# Reshaping an antibody interface on a gonococcal arsenate reductase

The surface covered by this antibody Fv was a loop and its neighbouring helices on a putative arsenate reductase from Neisseria gonorrhoeae. All structures and outcomes here were computed from models of the interface, and none was measured.

Target sequence: MSEIKIFHNPRCSKSRAAVSLLEERGIAAEAVKYLDTPPDLSELKDIFNKLGLESARGMMRVKDDLYKELGLDNPDLDNDALLRAIADHPALLERPIVLGKR

Starting antibody: VH: QVQLVQSGAEVKKPGASVKVSCKASGYTFSKDQINWMRQAPGQGLEWMGWINAYLNIPKYADKFQGRVTFTLDTSISTAYMELSRLRSDDTAVYYCARGTPNSQNDAAYWGQGTLVTVSS VL: DVVMTQSPLSLPVTLGQPASISCRSSQSLQGHDGNNYLHWYLQKPGQSPQLLIYKASNRFSGVPDRFSGSGSGTDFTLKISRVEAEDVGVYYCMQSKSGPYTFGQGTKLEIK

This is the structural model for those sequences.
Amino acid sequence: MSEIKIFHNPRCSKSRAAVSLLEERGIAAEAVKYLDTPPDLSELKDIFNKLGLESARGMMRVKDDLYKELGLDNPDLDNDALLRAIADHPALLERPIVLGKR
Amino acid sequence: QVQLVQSGAEVKKPGASVKVSCKASGYTFSKDQINWMRQAPGQGLEWMGWINAYLNIPKYADKFQGRVTFTLDTSISTAYMELSRLRSDDTAVYYCARGTPNSQNDAAYWGQGTLVTVSS
Amino acid sequence: DVVMTQSPLSLPVTLGQPASISCRSSQSLQGHDGNNYLHWYLQKPGQSPQLLIYKASNRFSGVPDRFSGSGSGTDFTLKISRVEAEDVGVYYCMQSKSGPYTFGQGTKLEIK
């Protein structure tokens, strides 16, 4: 049976709402508090692969000022560079992240 | 005003190295992508690579890989390009260029150019 | 590598008349955000290149409104509505979608 993992910020109301919604519907989910223990580069690569994304931008807050300040809109950056940026600046990680069949 | 001031012209012998500096005027240093280009006499423009100033991540054109190094000294708002094992066809004007917040990977502001002459 | 092809390579123009320069890329220059990473530069005689248009159609600060850019994907055009004497020089398109960044061959605009 596939497990659902949710990467969330427990201090964020939208993230808390996502976890609560899954619990109300009886869907088993593993909660990961990424801002308290931010994922390292290895974990981010694993998340990236499990999400099946073509670009790491799919798991980034691309509208944040920090994204622009770091020059991350450069289309010539590869996914390794983008994932390293998230590792260095965990606030760039788009939240919540739900892994599994959902 | 944003201004890029490059180091002066250099004359080098084949086999030597050259290091060109590119200093931003004023102390409003943004976290820019710095591009390096060159232009041989009477020729078009050639991109050598970029460096992301914030992430400290360089990318080099394959042609220069192994011969060029980009570095930064953010404390003095200065970028450097070093090209080694020079040969006569490296004679060119070398340019640095920086983006703006709205065009980070675009070469919006150019230095005045640095002529590097490689001759025996 | 993305090949950039400009035409014409030589563009004699009468003062006050329009001018148009074409730039074609061997691959789409549209990025992840929908922008076209194609830029236009003018290199006046004896000077560094200067940015005219960024991301296909955006006029850079201080550039006269007689300059405009258009196009998407692989085909791009720079237009000058009324050529002035100060417009003389070599025009380059450049793509920054994918390294190595590549320039067109240049279009030399001169007054006839």

Antibody residues are labelled VH or VL and numbered sequentially along each chain; unlabelled residues belong to the target. The target loop ran from Gly71 to Leu77, displaying Asp73, Asn74, Pro75 and Asp76. Each mutant was built on the incumbent, the best design so far, and compared with it.

## 1. VH Pro101→Glu and VL His32→Tyr

VH Pro101 had no stable target contact, while VL His32 lay against Arg57, Asp73 and Pro75. Predicted affinity hardly moved, and the starting design remained the incumbent. The tyrosine kept that packing and added hydrogen bonds to Tyr67 and the Asp73 backbone, while the glutamate found no partner. Extra contacts did not guarantee a gain.

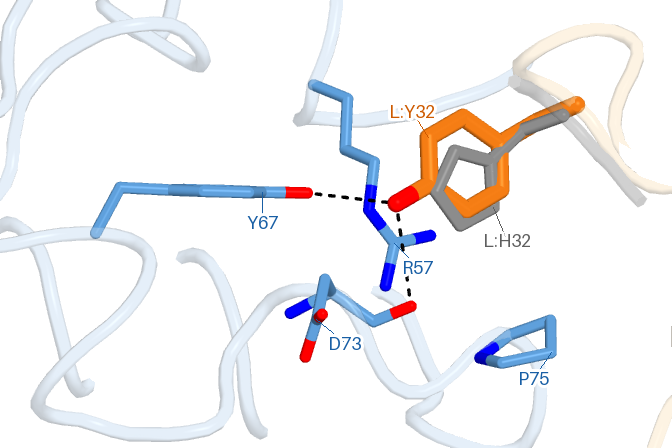
VL His32→Tyr beside Arg57, Tyr67, Asp73 and Pro75, with the old side chain gray, the new one orange and target residues blue. These views use one predicted model apiece and draw its polar contacts as dashes; some don't hold up in repeat predictions, and the text doesn't count them.

## 2. VH Gln33→Thr, VH Gln104→Thr and VL His32→Asp

VH Gln33 hydrogen-bonded to Asn74, VH Gln104 grazed the region around Gly71, and VL His32 met Arg57, Asp73 and Pro75. The predicted effect was neutral, so nothing was kept. The mutant could not be placed reliably on the target, leaving its contacts unknown.

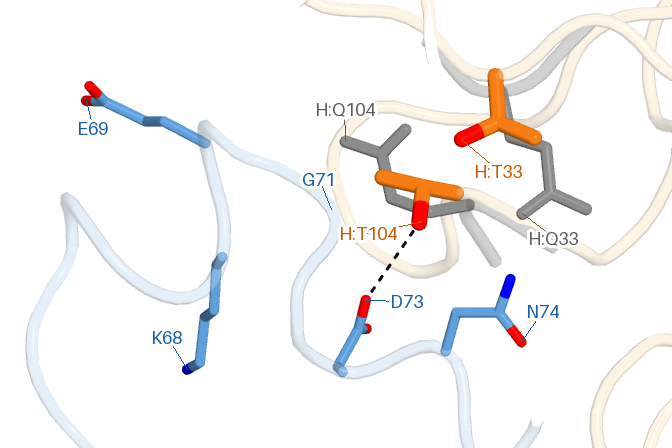
VH Gln104→Thr and VH Gln33→Thr with Lys68, Glu69, Gly71, Asp73 and Asn74.

## 3. VH Asn52→Gln and VL Lys97→Asn

VH Asn52 formed a hydrogen bond with the Leu70 backbone, and VL Lys97 rested on Pro75. Predicted affinity fell, and the incumbent stayed. No dependable structure emerged. Glutamine's extra methylene may have misaligned the backbone bond, though shortening the lysine could also have cost packing.

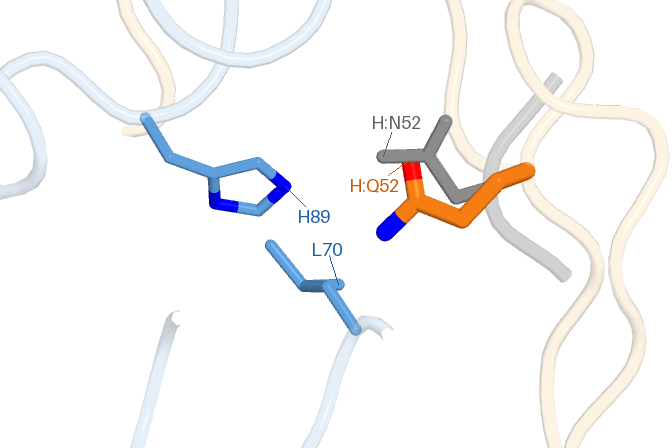
VH Asn52→Gln with Leu70 and His89, the old binder overlaid on the new pose.

## 4. VH Lys31→Arg, VH Gln104→Arg and VL Tyr101→Lys

Both VH residues only brushed the target, around Glu69, whereas VL Tyr101 hydrogen-bonded to Asn74 and packed against Asp76. The modelled interface deteriorated, and the mutant was discarded. Its binding geometry was uncertain. Losing the tyrosine was a plausible cause, since flexible lysine cannot reproduce a hydroxyl held on a rigid ring.

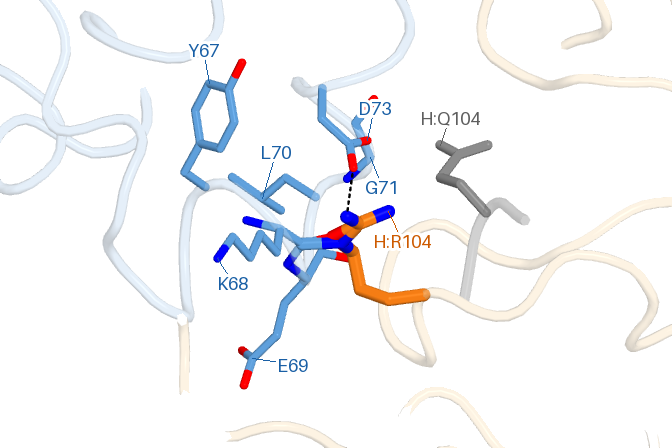
VH Gln104→Arg with Tyr67 through Gly71 and Asp73, the old binder overlaid on the new pose.

## 5. VH Gln104→Leu, VL Gly31→Ala and VL His32→Tyr

VH Gln104 skimmed the surface, VL Gly31 had no lasting contact, and VL His32 sat against Arg57, Asp73 and Pro75. Predicted affinity rose slightly, making this mutant the incumbent.

The leucine settled on Gly71, the alanine reached Pro75, and the tyrosine again bonded to Tyr67 and the Asp73 backbone. Because the same tyrosine appeared in the neutral mutant 1, the added nonpolar packing may have tipped the balance.

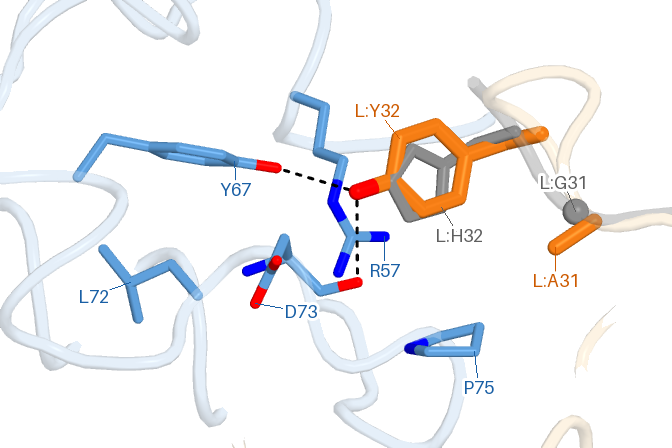
VL His32→Tyr and VL Gly31→Ala with Arg57, Tyr67, Leu72, Asp73 and Pro75.

## 6. VH Asp106→Ile and VL Tyr101→Phe

VH Asp106 made no persistent target contact; VL Tyr101 engaged Asn74 and Asp76. The predicted effect was strongly negative, and both mutations were dropped. The complex could not be modelled with confidence. Phenylalanine lacks the hydroxyl suited to bonding with Asn74, but replacing the aspartate might also have disturbed the shape of CDR-H3.

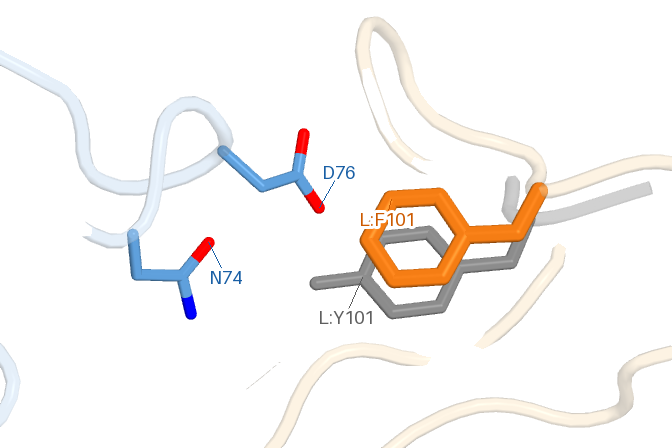
VL Tyr101→Phe with Asn74 and Asp76.

## 7. VH Ile57→Trp and VH Ser103→His

In the incumbent, VH Ile57 just reached Ala81, and VH Ser103 lightly touched Asp73. The modelled interface was about as good as before, so the incumbent stood. Tryptophan spread over Ala81, Arg84 and Ala85, and histidine bonded to the Glu69 backbone. Packing lost elsewhere, including that of VH Trp50 on Asp76 and VH Leu104 on Gly71, may have cancelled these gains.

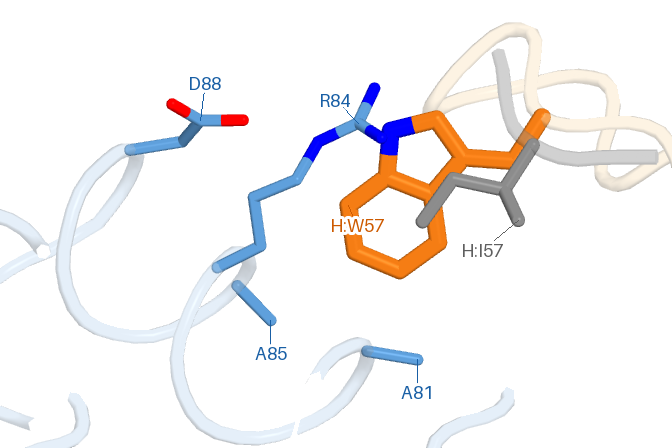
VH Ile57→Trp with Ala81, Arg84, Ala85 and Asp88.

## 8. VH Trp50→His, VH Tyr54→Val and VL Gly99→Lys

VH Trp50 hydrogen-bonded to Asp76 and covered both it and Leu77. VH Tyr54 leaned on Leu70, and the VL Gly99 backbone also bonded to Asp76. Predicted affinity fell sharply, and the mutant was rejected. Although no trustworthy pose was available, altering two partners of Asp76 together probably disrupted the site that held it.

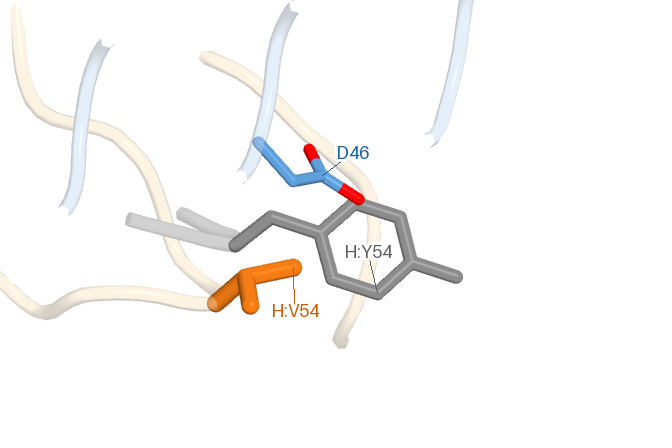
VH Tyr54→Val with Asp46, the old binder overlaid on the new pose.

## 9. VH Gln33→Tyr, VL Tyr32→Gln and VL Tyr37→Trp

VH Gln33 bonded to Asn74, VL Tyr32 contacted Arg57, Tyr67, Asp73 and Pro75, and VL Tyr37 lay on Pro75. Predicted affinity was essentially unchanged, as was the incumbent.

VH Tyr33 bonded to Asn74 and the Gly71 backbone, and VL Trp37 covered Asp73 through Pro75. However, VL Gln32 held no steady contact, and VH Trp50 lost Asp76. The mutant appeared to trade one set of interactions for another.

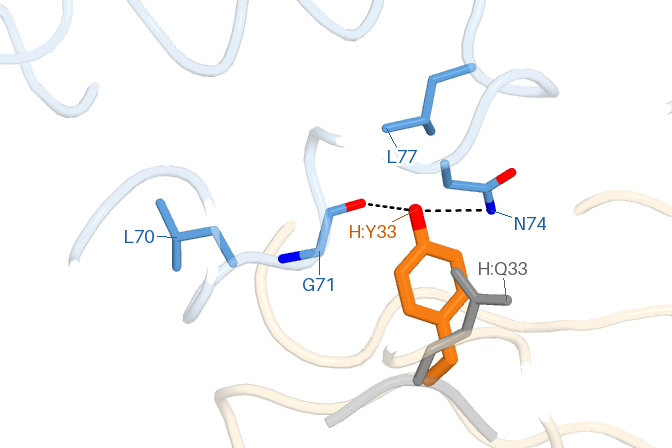
VH Gln33→Tyr with Leu70, Gly71, Asn74 and Leu77.

## 10. VH Tyr54→Lys and VH Pro101→Glu

VH Tyr54 packed against Leu70, while VH Pro101 lacked a regular target partner. The modelled interface improved, and both mutations were carried forward.

Lysine kept the Leu70 contact, the glutamate remained unengaged, and VH Asn105 lost its packing on Asn74. These contacts did not explain the gain. A positive charge near Glu69 might have helped, but neither mutation was tested alone.

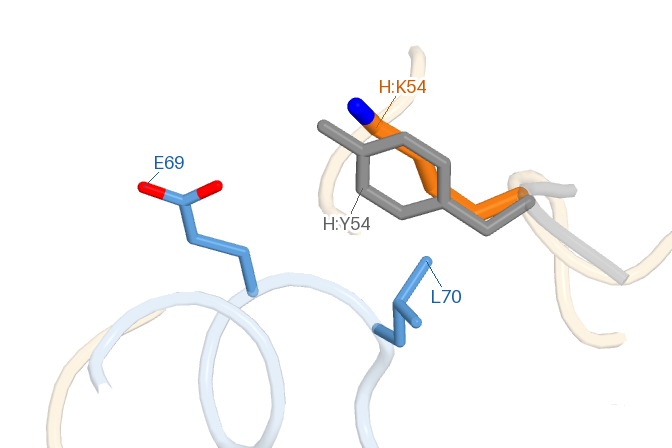
VH Tyr54→Lys with Glu69 and Leu70.

## 11. VL Tyr32→Trp and VL Lys97→Arg

Besides its packing, VL Tyr32 now hydrogen-bonded to Arg57, Tyr67 and the Asp73 backbone. VL Lys97 only grazed Pro75 and Asp76. This pair had a negative predicted effect and was set aside.

Tryptophan lay against Arg57 and Val62 without those hydrogen bonds, and VL Ala31 lost Pro75. The new arginine stayed peripheral. The bulkier ring, lacking a hydroxyl, probably fitted poorly beside the target loop.

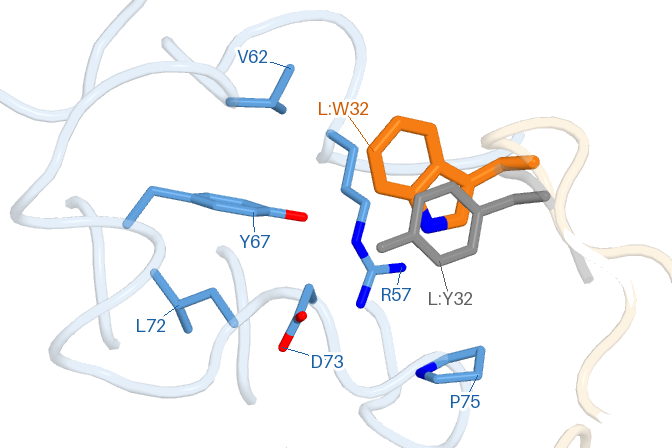
VL Tyr32→Trp with Arg57, Val62, Tyr67, Leu72, Asp73 and Pro75.

## 12. VH Ile57→Leu, VH Asn102→Glu and VL Ser96→Thr

VH Ile57 rested on Ala81, VH Asn102 had no consistent contact, and VL Ser96 brushed Asn74 and Pro75. Predicted affinity rose, and the mutant became the incumbent. The leucine and threonine made only glancing contacts and the glutamate no stable one, although VH Asn105 regained its packing on Asn74. The benefit may have been indirect and could not be assigned to one mutation.

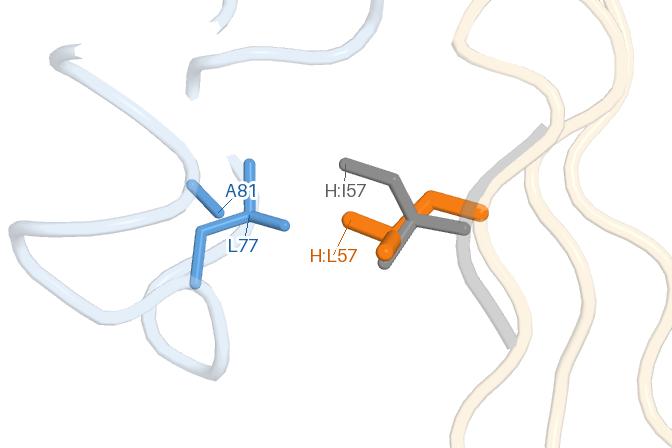
VH Ile57→Leu with Leu77 and Ala81.

## 13. VH Leu104→Pro, VH Asn105→Gly and VL Tyr101→Phe

VH Leu104 lightly touched Lys68 and Gly71. VH Asn105 and VL Tyr101 both hydrogen-bonded to Asn74, and the tyrosine also met Asp76. The modelled interface deteriorated severely, leaving the incumbent in place.

The mutant's placement was unreliable. It shared the loss of the tyrosine hydroxyl with mutant 6, which suggested a common cause, although proline and glycine could also have reshaped CDR-H3.

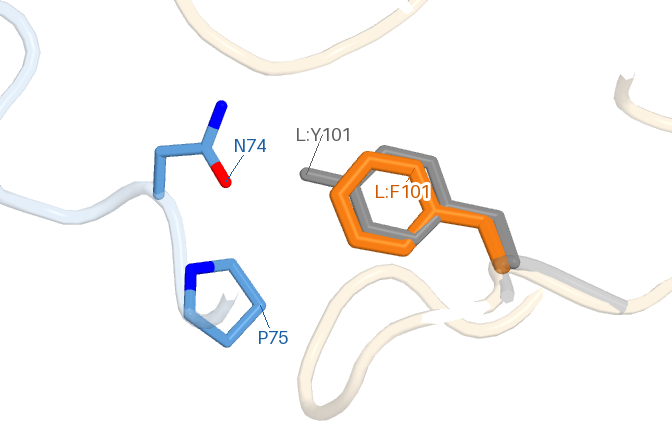
VL Tyr101→Phe with Asn74 and Pro75, the old binder overlaid on the new pose.

## 14. VH Ser30→Thr and VH Gln33→Ile

VH Ser30 had no settled contact, and VH Gln33 still bonded to Asn74. The predicted effect was positive, and both mutations were kept.

Threonine grazed Glu69, isoleucine just reached Gly71, and VH Lys31 gained packing on Glu69. Asn74 lost its hydrogen bonds from VH positions 33 and 105, so the contacts explained the gain poorly. Burying polar groups costs them their bonds to water, and these interactions may not have repaid that cost.

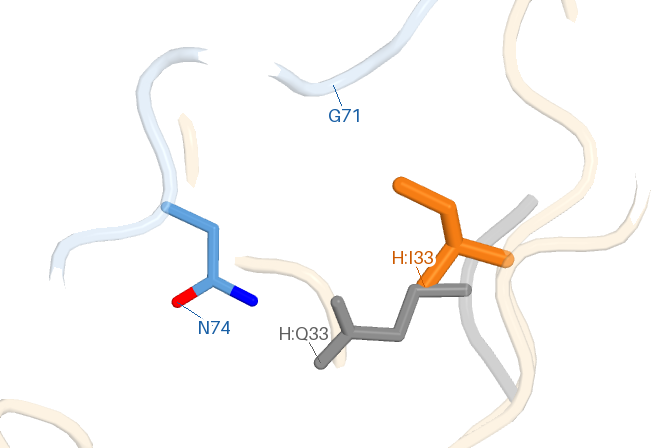
VH Gln33→Ile with Gly71 and Asn74.

## The resulting design and what the predictions favored

Mutant 14 was the best design, with predicted affinity far above the start and a moderately confident modelled interface. Its VH carried Ser30→Thr, Gln33→Ile, Tyr54→Lys, Ile57→Leu, Pro101→Glu, Asn102→Glu and Gln104→Leu. Its VL carried Gly31→Ala, His32→Tyr and Ser96→Thr.

Final antibody: VH: QVQLVQSGAEVKKPGASVKVSCKASGYTFTKDIINWMRQAPGQGLEWMGWINAKLNLPKYADKFQGRVTFTLDTSISTAYMELSRLRSDDTAVYYCARGTEESLNDAAYWGQGTLVTVSS VL: DVVMTQSPLSLPVTLGQPASISCRSSQSLQAYDGNNYLHWYLQKPGQSPQLLIYKASNRFSGVPDRFSGSGSGTDFTLKISRVEAEDVGVYYCMQTKSGPYTFGQGTKLEIK

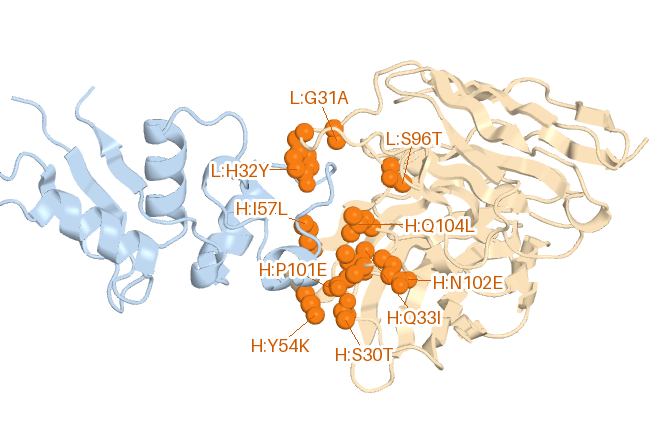
The final complex, with the target pale blue, the binder pale orange and side chains that differ from the start as orange spheres.

The predictions favored preserving the core around Asp76: the indole of VH Trp50, a salt bridge from VH Lys59, the backbone of VL Gly99, and VL Tyr101, which also bonded to Asn74. Around Pro75, they favored small, nonpolar VL Ala31 alongside the rings of VL Tyr32 and VL Tyr37. Near Glu69 and Leu70, the preferred design combined the short amide of VH Asn52 with lysines at VH 31 and 54, while VH Leu55 supplied hydrophobic packing against Leu72 and Leu77.

Because mutations always came in groups, individual preferences remained inferences. Gains came with changes around the core, and larger aromatic residues brought no net benefit. The predictions argued against combinations that replaced VL Tyr101, changed VH Trp50 and VL Gly99, lengthened VH Asn52 or put tryptophan at VL 32.